The site on this DUF4160 domain-containing protein from Neisseriaceae posed a problem of mixed chemistry. A binder had to accommodate greasy phenylalanines and methionines alongside histidines, amides and charged lysines, spread over strands and loops.

Target sequence: MPTISHFYGILIQMFFNDHAPAHFHVKYGEFKAVVDIQTLEVSQGKLPRRALALVREWAQTHRAELLEDWELCRQMQHPKPIQPLE

Starting nanobody: EVQLVESGGGLVQAGGSLRLSCAASGSLAGIEQAGWYRQAPGKQRVVVASINKDGSTSYSNSVKGRFTISRDNAKNTVYLQMNSLKPEDTAVYYCWLDDDDYDSYWGQGTQVTVSS

Predicted structure:
């Protein structure tokens, strides 16, 4: 599972050819979550409130890149790294 | 610590078959996704097959209909059955494995060589 970004101990990850709707996976310590790319809502799992806020802040500015990486992964191609949250 | 070991590579004539295995040693928290990628000499790595926890599979267009990925969760082992092999399939094949905690593991690779 490629890691497409990493910031503040948060790993942003994407599976190859995963099921719709378009989403990404988040790992933060022992927490894991699935986040919808379009809505930025958690569909599975949980994150601490601060970690989720950072993920949403980052994803709002990178939604187009996330959708591009989703399509690459759906086609069995390696996704591109996305600039981490500053 | 988890280590992945690929086996089953070798030299085979075009049209032949090989079965690759990828076995995990150590404590593994299940398999969320696993797969195989390959790297031919002088080329970038490409993903060839994946299998999800629910058993669903995906293949690159270059191997569809010829390769079959499968998994044995009791043995923490992933297999790649490669049929109708072509010289273009010559590469080092690497397995990867994502566990239920989203930790990723990669093998050291096994060489597959397909002669015309």
């Amino acid at each position: 599972m490629p890691t497409i970004s990493h910031f503040y101990g948060i790993l942003i990850q994407m599976f190859f050819n995963d099921h719709a709707p378009a989403h990404f996976h988040v790992k933060y310590g022992e927490f894991k979550a699935v986040v919808d790319i379009q809505t930025l809502e958690v569909s599975q799992g949980k994150l601490p409130r601060r970690a989720l806020a950072l993920v949403r802040e980052w994803a709002q500015t990178h939604r187009a890149e996330l959708l591009e990486d989703w399509e690459l992964c759906r086609q069995m191609q390696h996704p591109k790294p996305i600039q981490p949250l500053e | 610590e988890v280590q992945l070991v690929e086996s089953g590579g070798g030299l085979v004539q075009a049209g032949g078959s090989l079965r690759l295995s990828c076995a995990a040693s150590g404590s593994l928290a299940g398999i969320e996704q696993a797969g195989w990628y390959r790297q031919a000499p002088g080329k970038q790595r490409v993903v060839v097959a994946s299998i999800n926890k629910d058993g669903s599979t995906s293949y690159s267009n270059s191997v569809k209909g010829r390769f079959t990925i499968s998994r044995d969760n009791a043995k923490n082992t992933v297999y790649l059955q490669m049929n109708s092999l072509k010289p273009e399939d010559t590469a080092v094949y690497y397995c990867w494995l994502d566990d239920d905690d989203y930790d990723s593991y990669w093998g050291q690779g096994t060489q597959v060589t397909v002669s015309s």

All structures and changes in binding came from computation, not measurement. Residues were numbered sequentially along each chain, not by an antibody scheme. Each mutant was built from and compared with the parent sequence, the best design at that point.

## Mutant 1: D100->W

The D100->W variant showed essentially unchanged predicted binding. This CDR3 position hydrogen-bonded to target K32 through its backbone before and after, which may explain why the side chain mattered little. The parent sequence was retained.

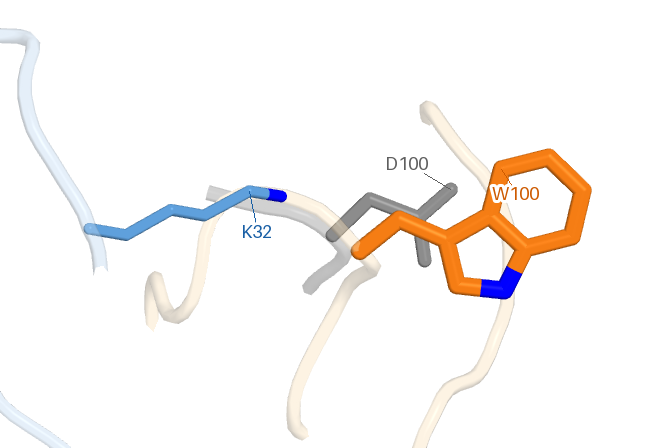
D100->W beside target K32, with the old side chain gray, the new one orange and the target blue. Only one of the repeated predictions is pictured each time, with dashes for its possible hydrogen bonds; some don't hold up in repeat predictions, and the text doesn't count them.

## Mutant 2: Y102->W

Within CDR3, Y102->W greatly increased predicted affinity. Tyrosine had lain against target M1, F15, H25, K27 and K32, with hydrogen bonds to Q13 and H25. Tryptophan gave up those bonds and the K27 contact but reached target A33 and V34, suggesting that broad nonpolar coverage was worth more here. This became the parent sequence.

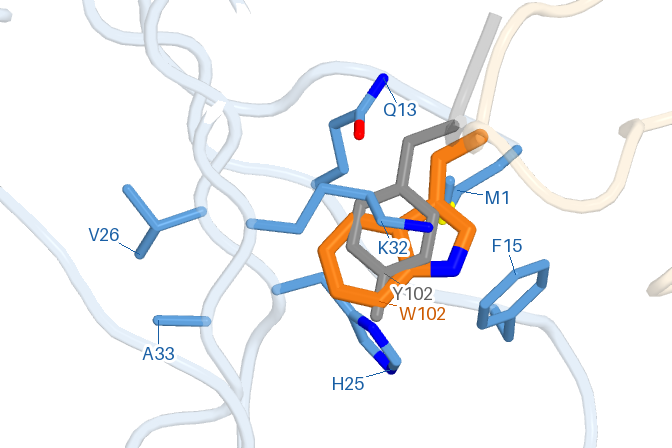
Y102->W among target M1, F15, H25, K32 and A33.

## Mutant 3: S58->G

Introducing S58->G in CDR2 gave tighter modelled binding. Serine had rested against target N17 and M76, which glycine only grazed, but binder T57 gained a backbone hydrogen bond to N17, and W102 reached target K27. Removing the side chain probably let the backbone settle against the target. The mutation was carried forward.

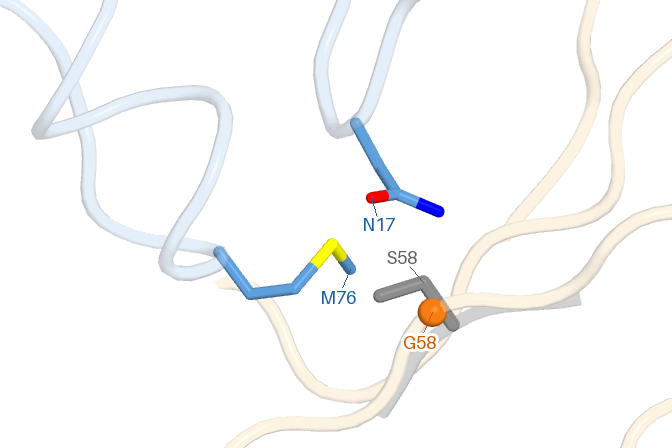
S58->G near target N17 and M76.

## Mutant 4: N52->Q and S104->N

The predicted effect of N52->Q with S104->N was unfavorable. In CDR2, glutamine kept the hydrogen bond to the target's N17 backbone and added one to H19. In CDR3, asparagine lost serine's bond to the target's M1 backbone. That loss may have outweighed the gain, although neither mutation was tested alone. Both were discarded.

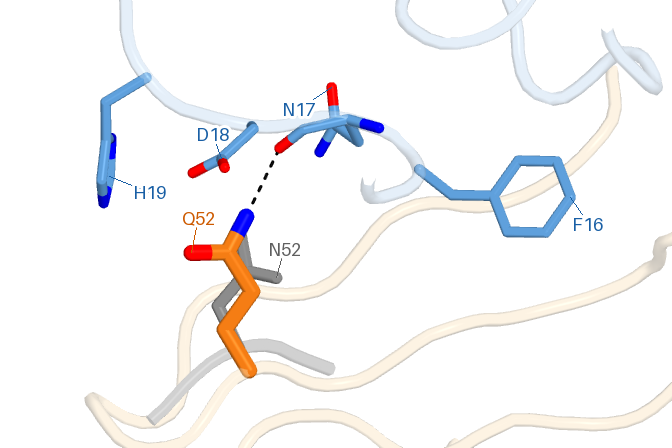
N52->Q beside target F16, N17, D18 and H19.

## Mutant 5: S50->W

With S50->W, the binder was predicted to grip far more loosely than the parent sequence. Serine in CDR2 had contacted target M76, and tryptophan added F16, but binder N52 and T57 both lost their hydrogen bonds to target N17. The bulky ring probably displaced the loop, and it was not kept.

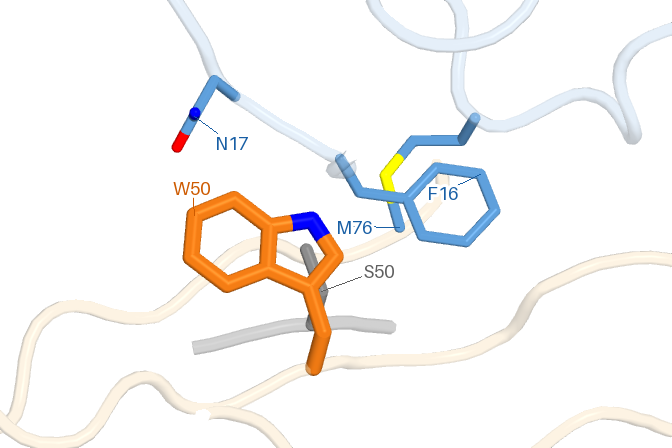
S50->W near target F16, N17 and M76.

## Mutant 6: D54->E

Once D54->E was in CDR2, computed affinity was lower. Aspartate had hydrogen-bonded to target H19, whereas glutamate scarcely reached it, and binder N52 lost its bond to target N17. Since charge was conserved, side-chain length appeared to matter. Aspartate stayed.

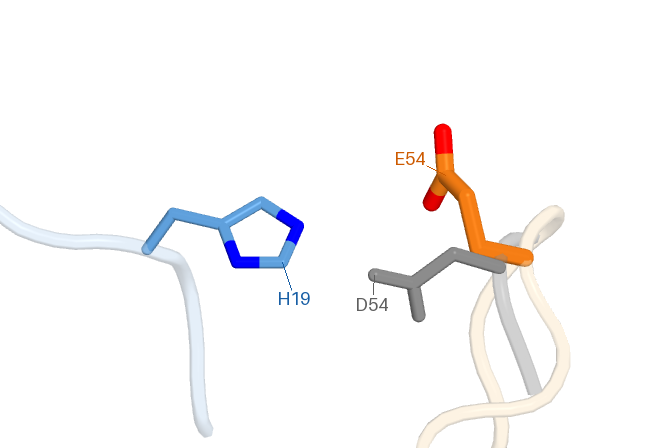
D54->E beside target H19.

## Mutant 7: W96->F and W102->Q

The CDR3 variant carrying W96->F and W102->Q showed reduced predicted binding. Phenylalanine preserved the contact with target F16. Glutamine hydrogen-bonded to target Q13 but, of tryptophan's partners, retained only M1 and K32. That shrunken footprint was the likelier cause, though the pairing prevented a firm assignment. Neither mutation was kept.

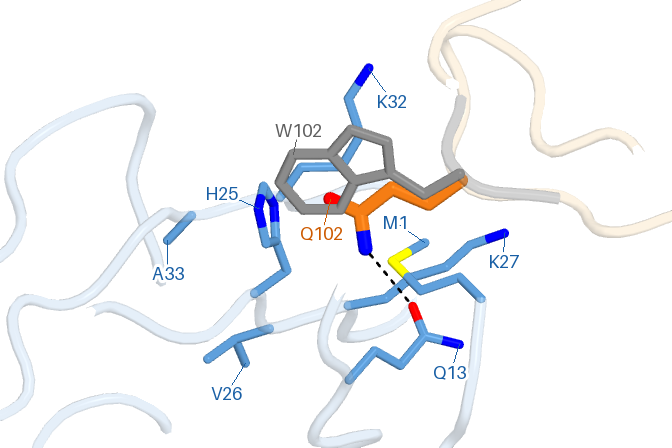
W102->Q among target M1, Q13, H25, K27 and K32.

## Mutant 8: I31->A and D98->V

Together, I31->A and D98->V increased modelled affinity. Position 31 in CDR1 made no lasting target contact in either form. In CDR3, valine lost aspartate's hydrogen bond to the target's M1 backbone but stayed against M1 and F15. Replacing a charge beside these greasy residues plausibly helped, but the contributions were not separated. Both mutations entered the parent sequence.

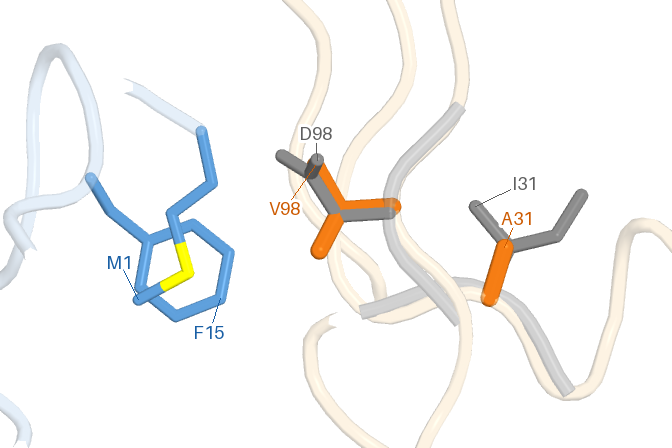
D98->V and I31->A, shown with target M1 and F15.

## Mutant 9: G58->Y and D103->E

Introducing G58->Y and D103->E gave much looser predicted binding. In CDR3, glutamate maintained the salt bridge to target K27. Tyrosine pressed against target N17 and M76, while binder S50 lost M76, and N52 and T57 lost their bonds to N17. The losses clustered in CDR2, suggesting crowding by tyrosine. The pair was discarded.

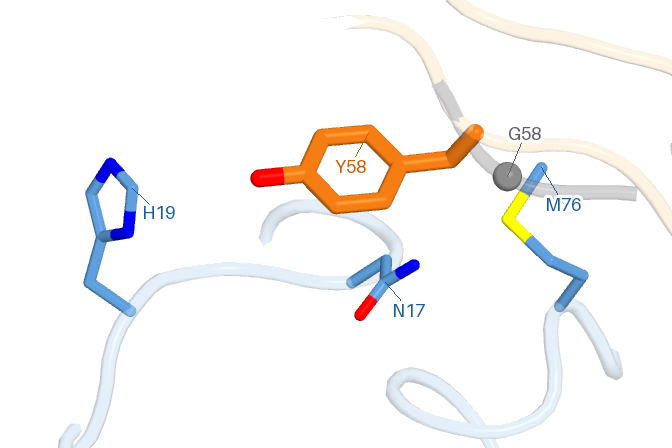
G58->Y near target N17, H19 and M76.

## Mutant 10: S56->D and Y59->R

The computed effect of S56->D with Y59->R, both in CDR2, was neutral. Aspartate hydrogen-bonded to target N17 and lay against H19, which serine had only brushed. Arginine, like tyrosine, hardly met target M76. The contacts did not explain why no benefit followed, and the parent sequence stood.

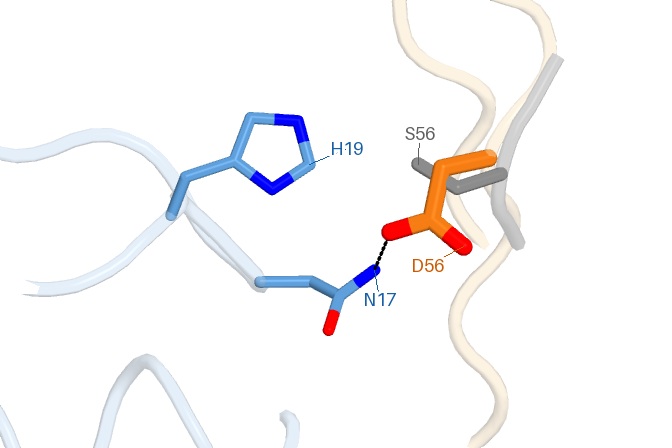
S56->D beside target N17 and H19.

## Mutant 11: D54->Y and S104->Y

With D54->Y and S104->Y, the modelled grip was looser than that of the parent sequence. Position 54 lost its hydrogen bond to target H19. Y104 traded a hydrogen bond for packing against target M1 and P2, while binder V98 and W102 lost contact with M1. Either mutation could have been responsible, and neither was retained.

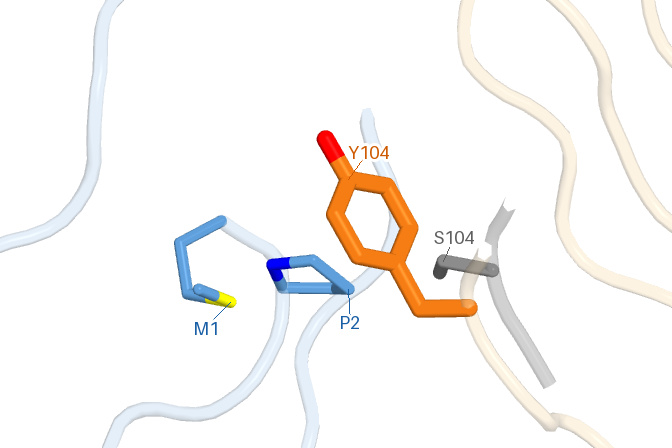
S104->Y beside target M1 and P2.

## Mutant 12: D101->E and W102->D

Once D101->E and W102->D were in CDR3, predicted affinity was lower. Position 101 lost its salt bridge to target K32 and its backbone hydrogen bond to K27. D102 kept only target M1 and a hydrogen bond to H25. Both charge pairing and nonpolar coverage suffered, so either might account for the decline. The pair was dropped.

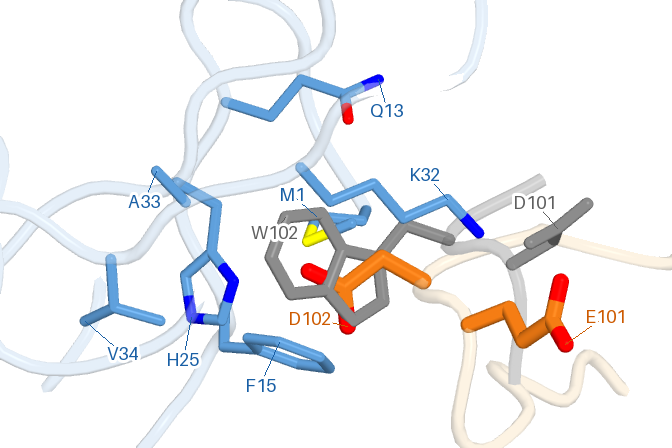
W102->D and D101->E with target M1, F15, H25, K32 and V34.

## Mutant 13: G58->V

The G58->V variant showed sharply reduced predicted binding. Valine contacted target N17 and M76 more fully than glycine, but binder T57 lost its backbone bond to N17. Binder W102 also lost target K27, although D101 gained a salt bridge there. A branched side chain probably obstructed the close approach of CDR2. Glycine stayed.

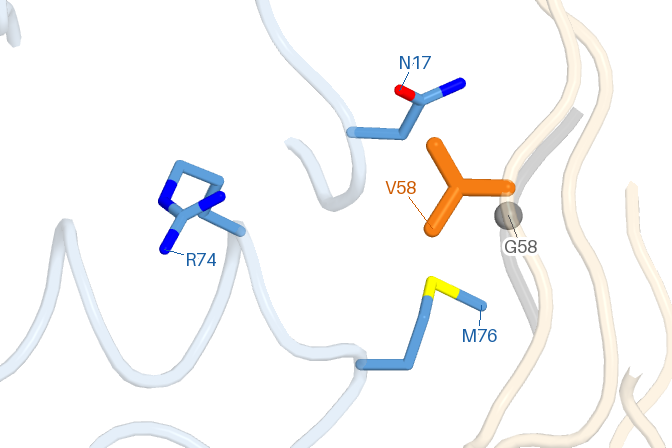
G58->V near target N17, R74 and M76.

## Mutant 14: G58->S

The reversion G58->S decreased computed affinity. Serine again rested against target N17 and M76, and the bond from the binder's T57 backbone to N17 disappeared. This mirrored mutant 3 and suggested that even a small side chain interfered. The parent sequence was unchanged.

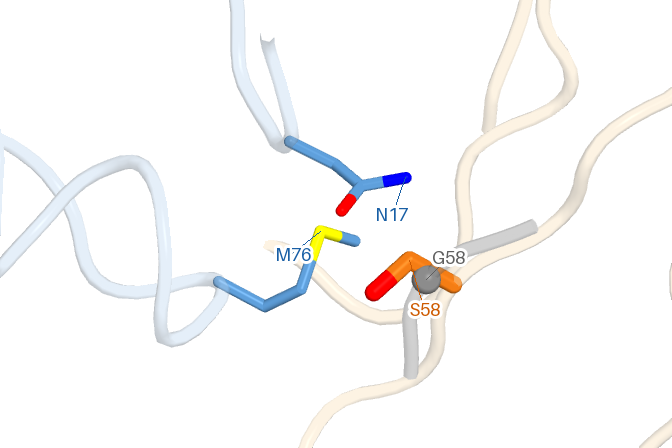
G58->S near target N17 and M76.

## Mutant 15: W102->T

Introducing W102->T gave looser modelled binding. Threonine retained only target M1, leaving behind F15, H25, K27, K32, A33 and V34. As a single mutation, it supported the inference that this position needed a large ring to span the target's strands. Tryptophan was kept.

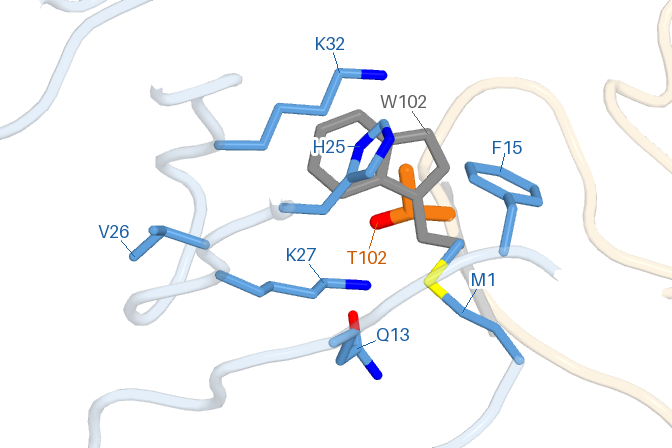
W102->T among target M1, F15, H25, K27 and K32.

## Mutant 16: S50->Q and G58->Y

The predicted effect of S50->Q with G58->Y was strongly unfavorable. Glutamine exchanged target M76 for contact with F16 and a hydrogen bond to its backbone. Tyrosine lay against target N17, and binder T57 again lost its bond there. Crowding was a plausible cause, though each mutation's share was unknown. Both were discarded.

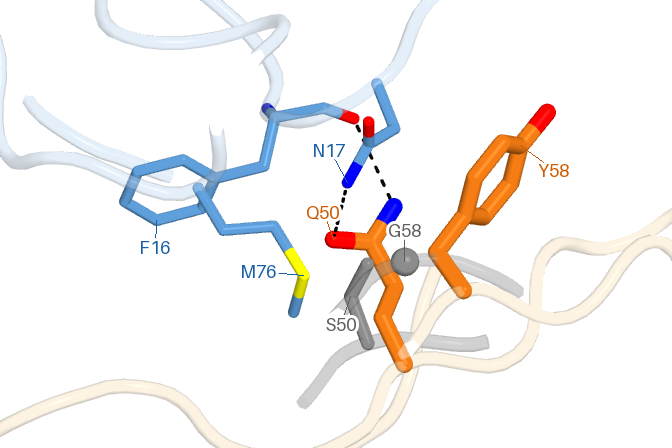
S50->Q and G58->Y near target F16, N17 and M76.

## Mutant 17: S50->L and G58->N

With S50->L and G58->N, the binder was predicted to grip more loosely. Leucine added target F16 and N17 to serine's M76 contact, and asparagine hydrogen-bonded to N17. However, binder N52 and T57 lost their bonds to target N17, and D54 its bond to H19. The added bulk apparently disturbed this network, and neither mutation was kept.

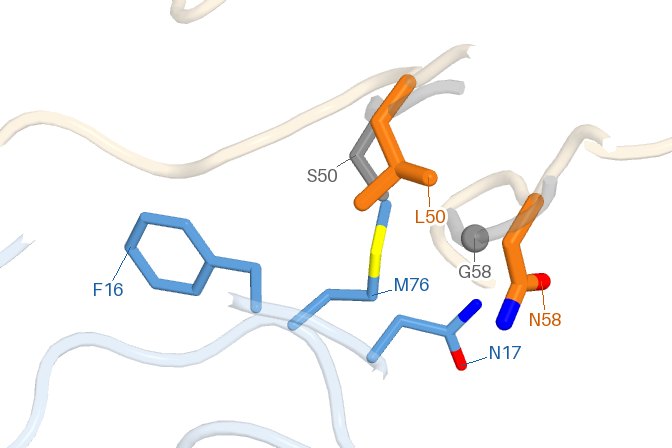
S50->L and G58->N near target F16, N17 and M76.

## Final design and site preferences

The best design was mutant 8, carrying I31->A, S58->G, D98->V and Y102->W. It was predicted to bind far better than the starting nanobody, with a confidently modelled interface.

Final sequence: EVQLVESGGGLVQAGGSLRLSCAASGSLAGAEQAGWYRQAPGKQRVVVASINKDGSTGYSNSVKGRFTISRDNAKNTVYLQMNSLKPEDTAVYYCWLVDDDWDSYWGQGTQVTVSS

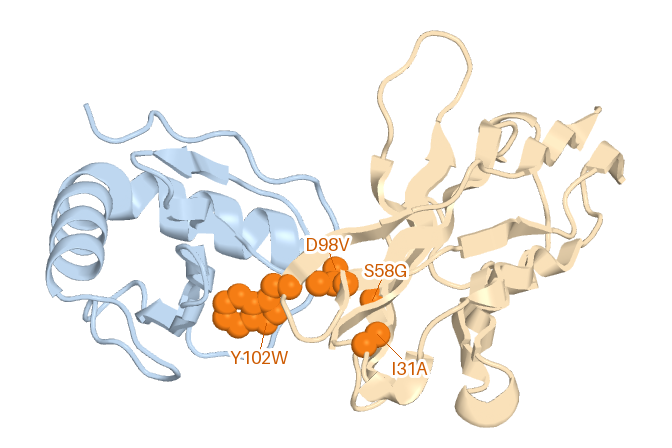
The final complex, with the target pale blue, the binder pale orange and side chains differing from the start as orange spheres.

In CDR3, the predictions favored a large aromatic at binder position 102, best tryptophan, covering target M1, F15, H25 and K32 through V34. Binder V98, adopted together with A31, lay against target M1 and F15, and W96 against F16. Acidic D101 and D103 paired with target K32 and K27, while S104 bonded to the M1 backbone. Position 100 tolerated added bulk. Elsewhere, binder E32 and Q33 met target F15, and framework V47 met F16, M76 and Q77, though these three positions were never varied.

In CDR2, the predictions favored glycine at 58, a small residue at 50 and aspartate at 54, preserving hydrogen bonds from binder N52 and T57 to target N17 and from D54 to H19. They disfavored smaller polar residues at 102, longer residues at 54 and added bulk at 50 or 58, even when that bulk made new contacts of its own.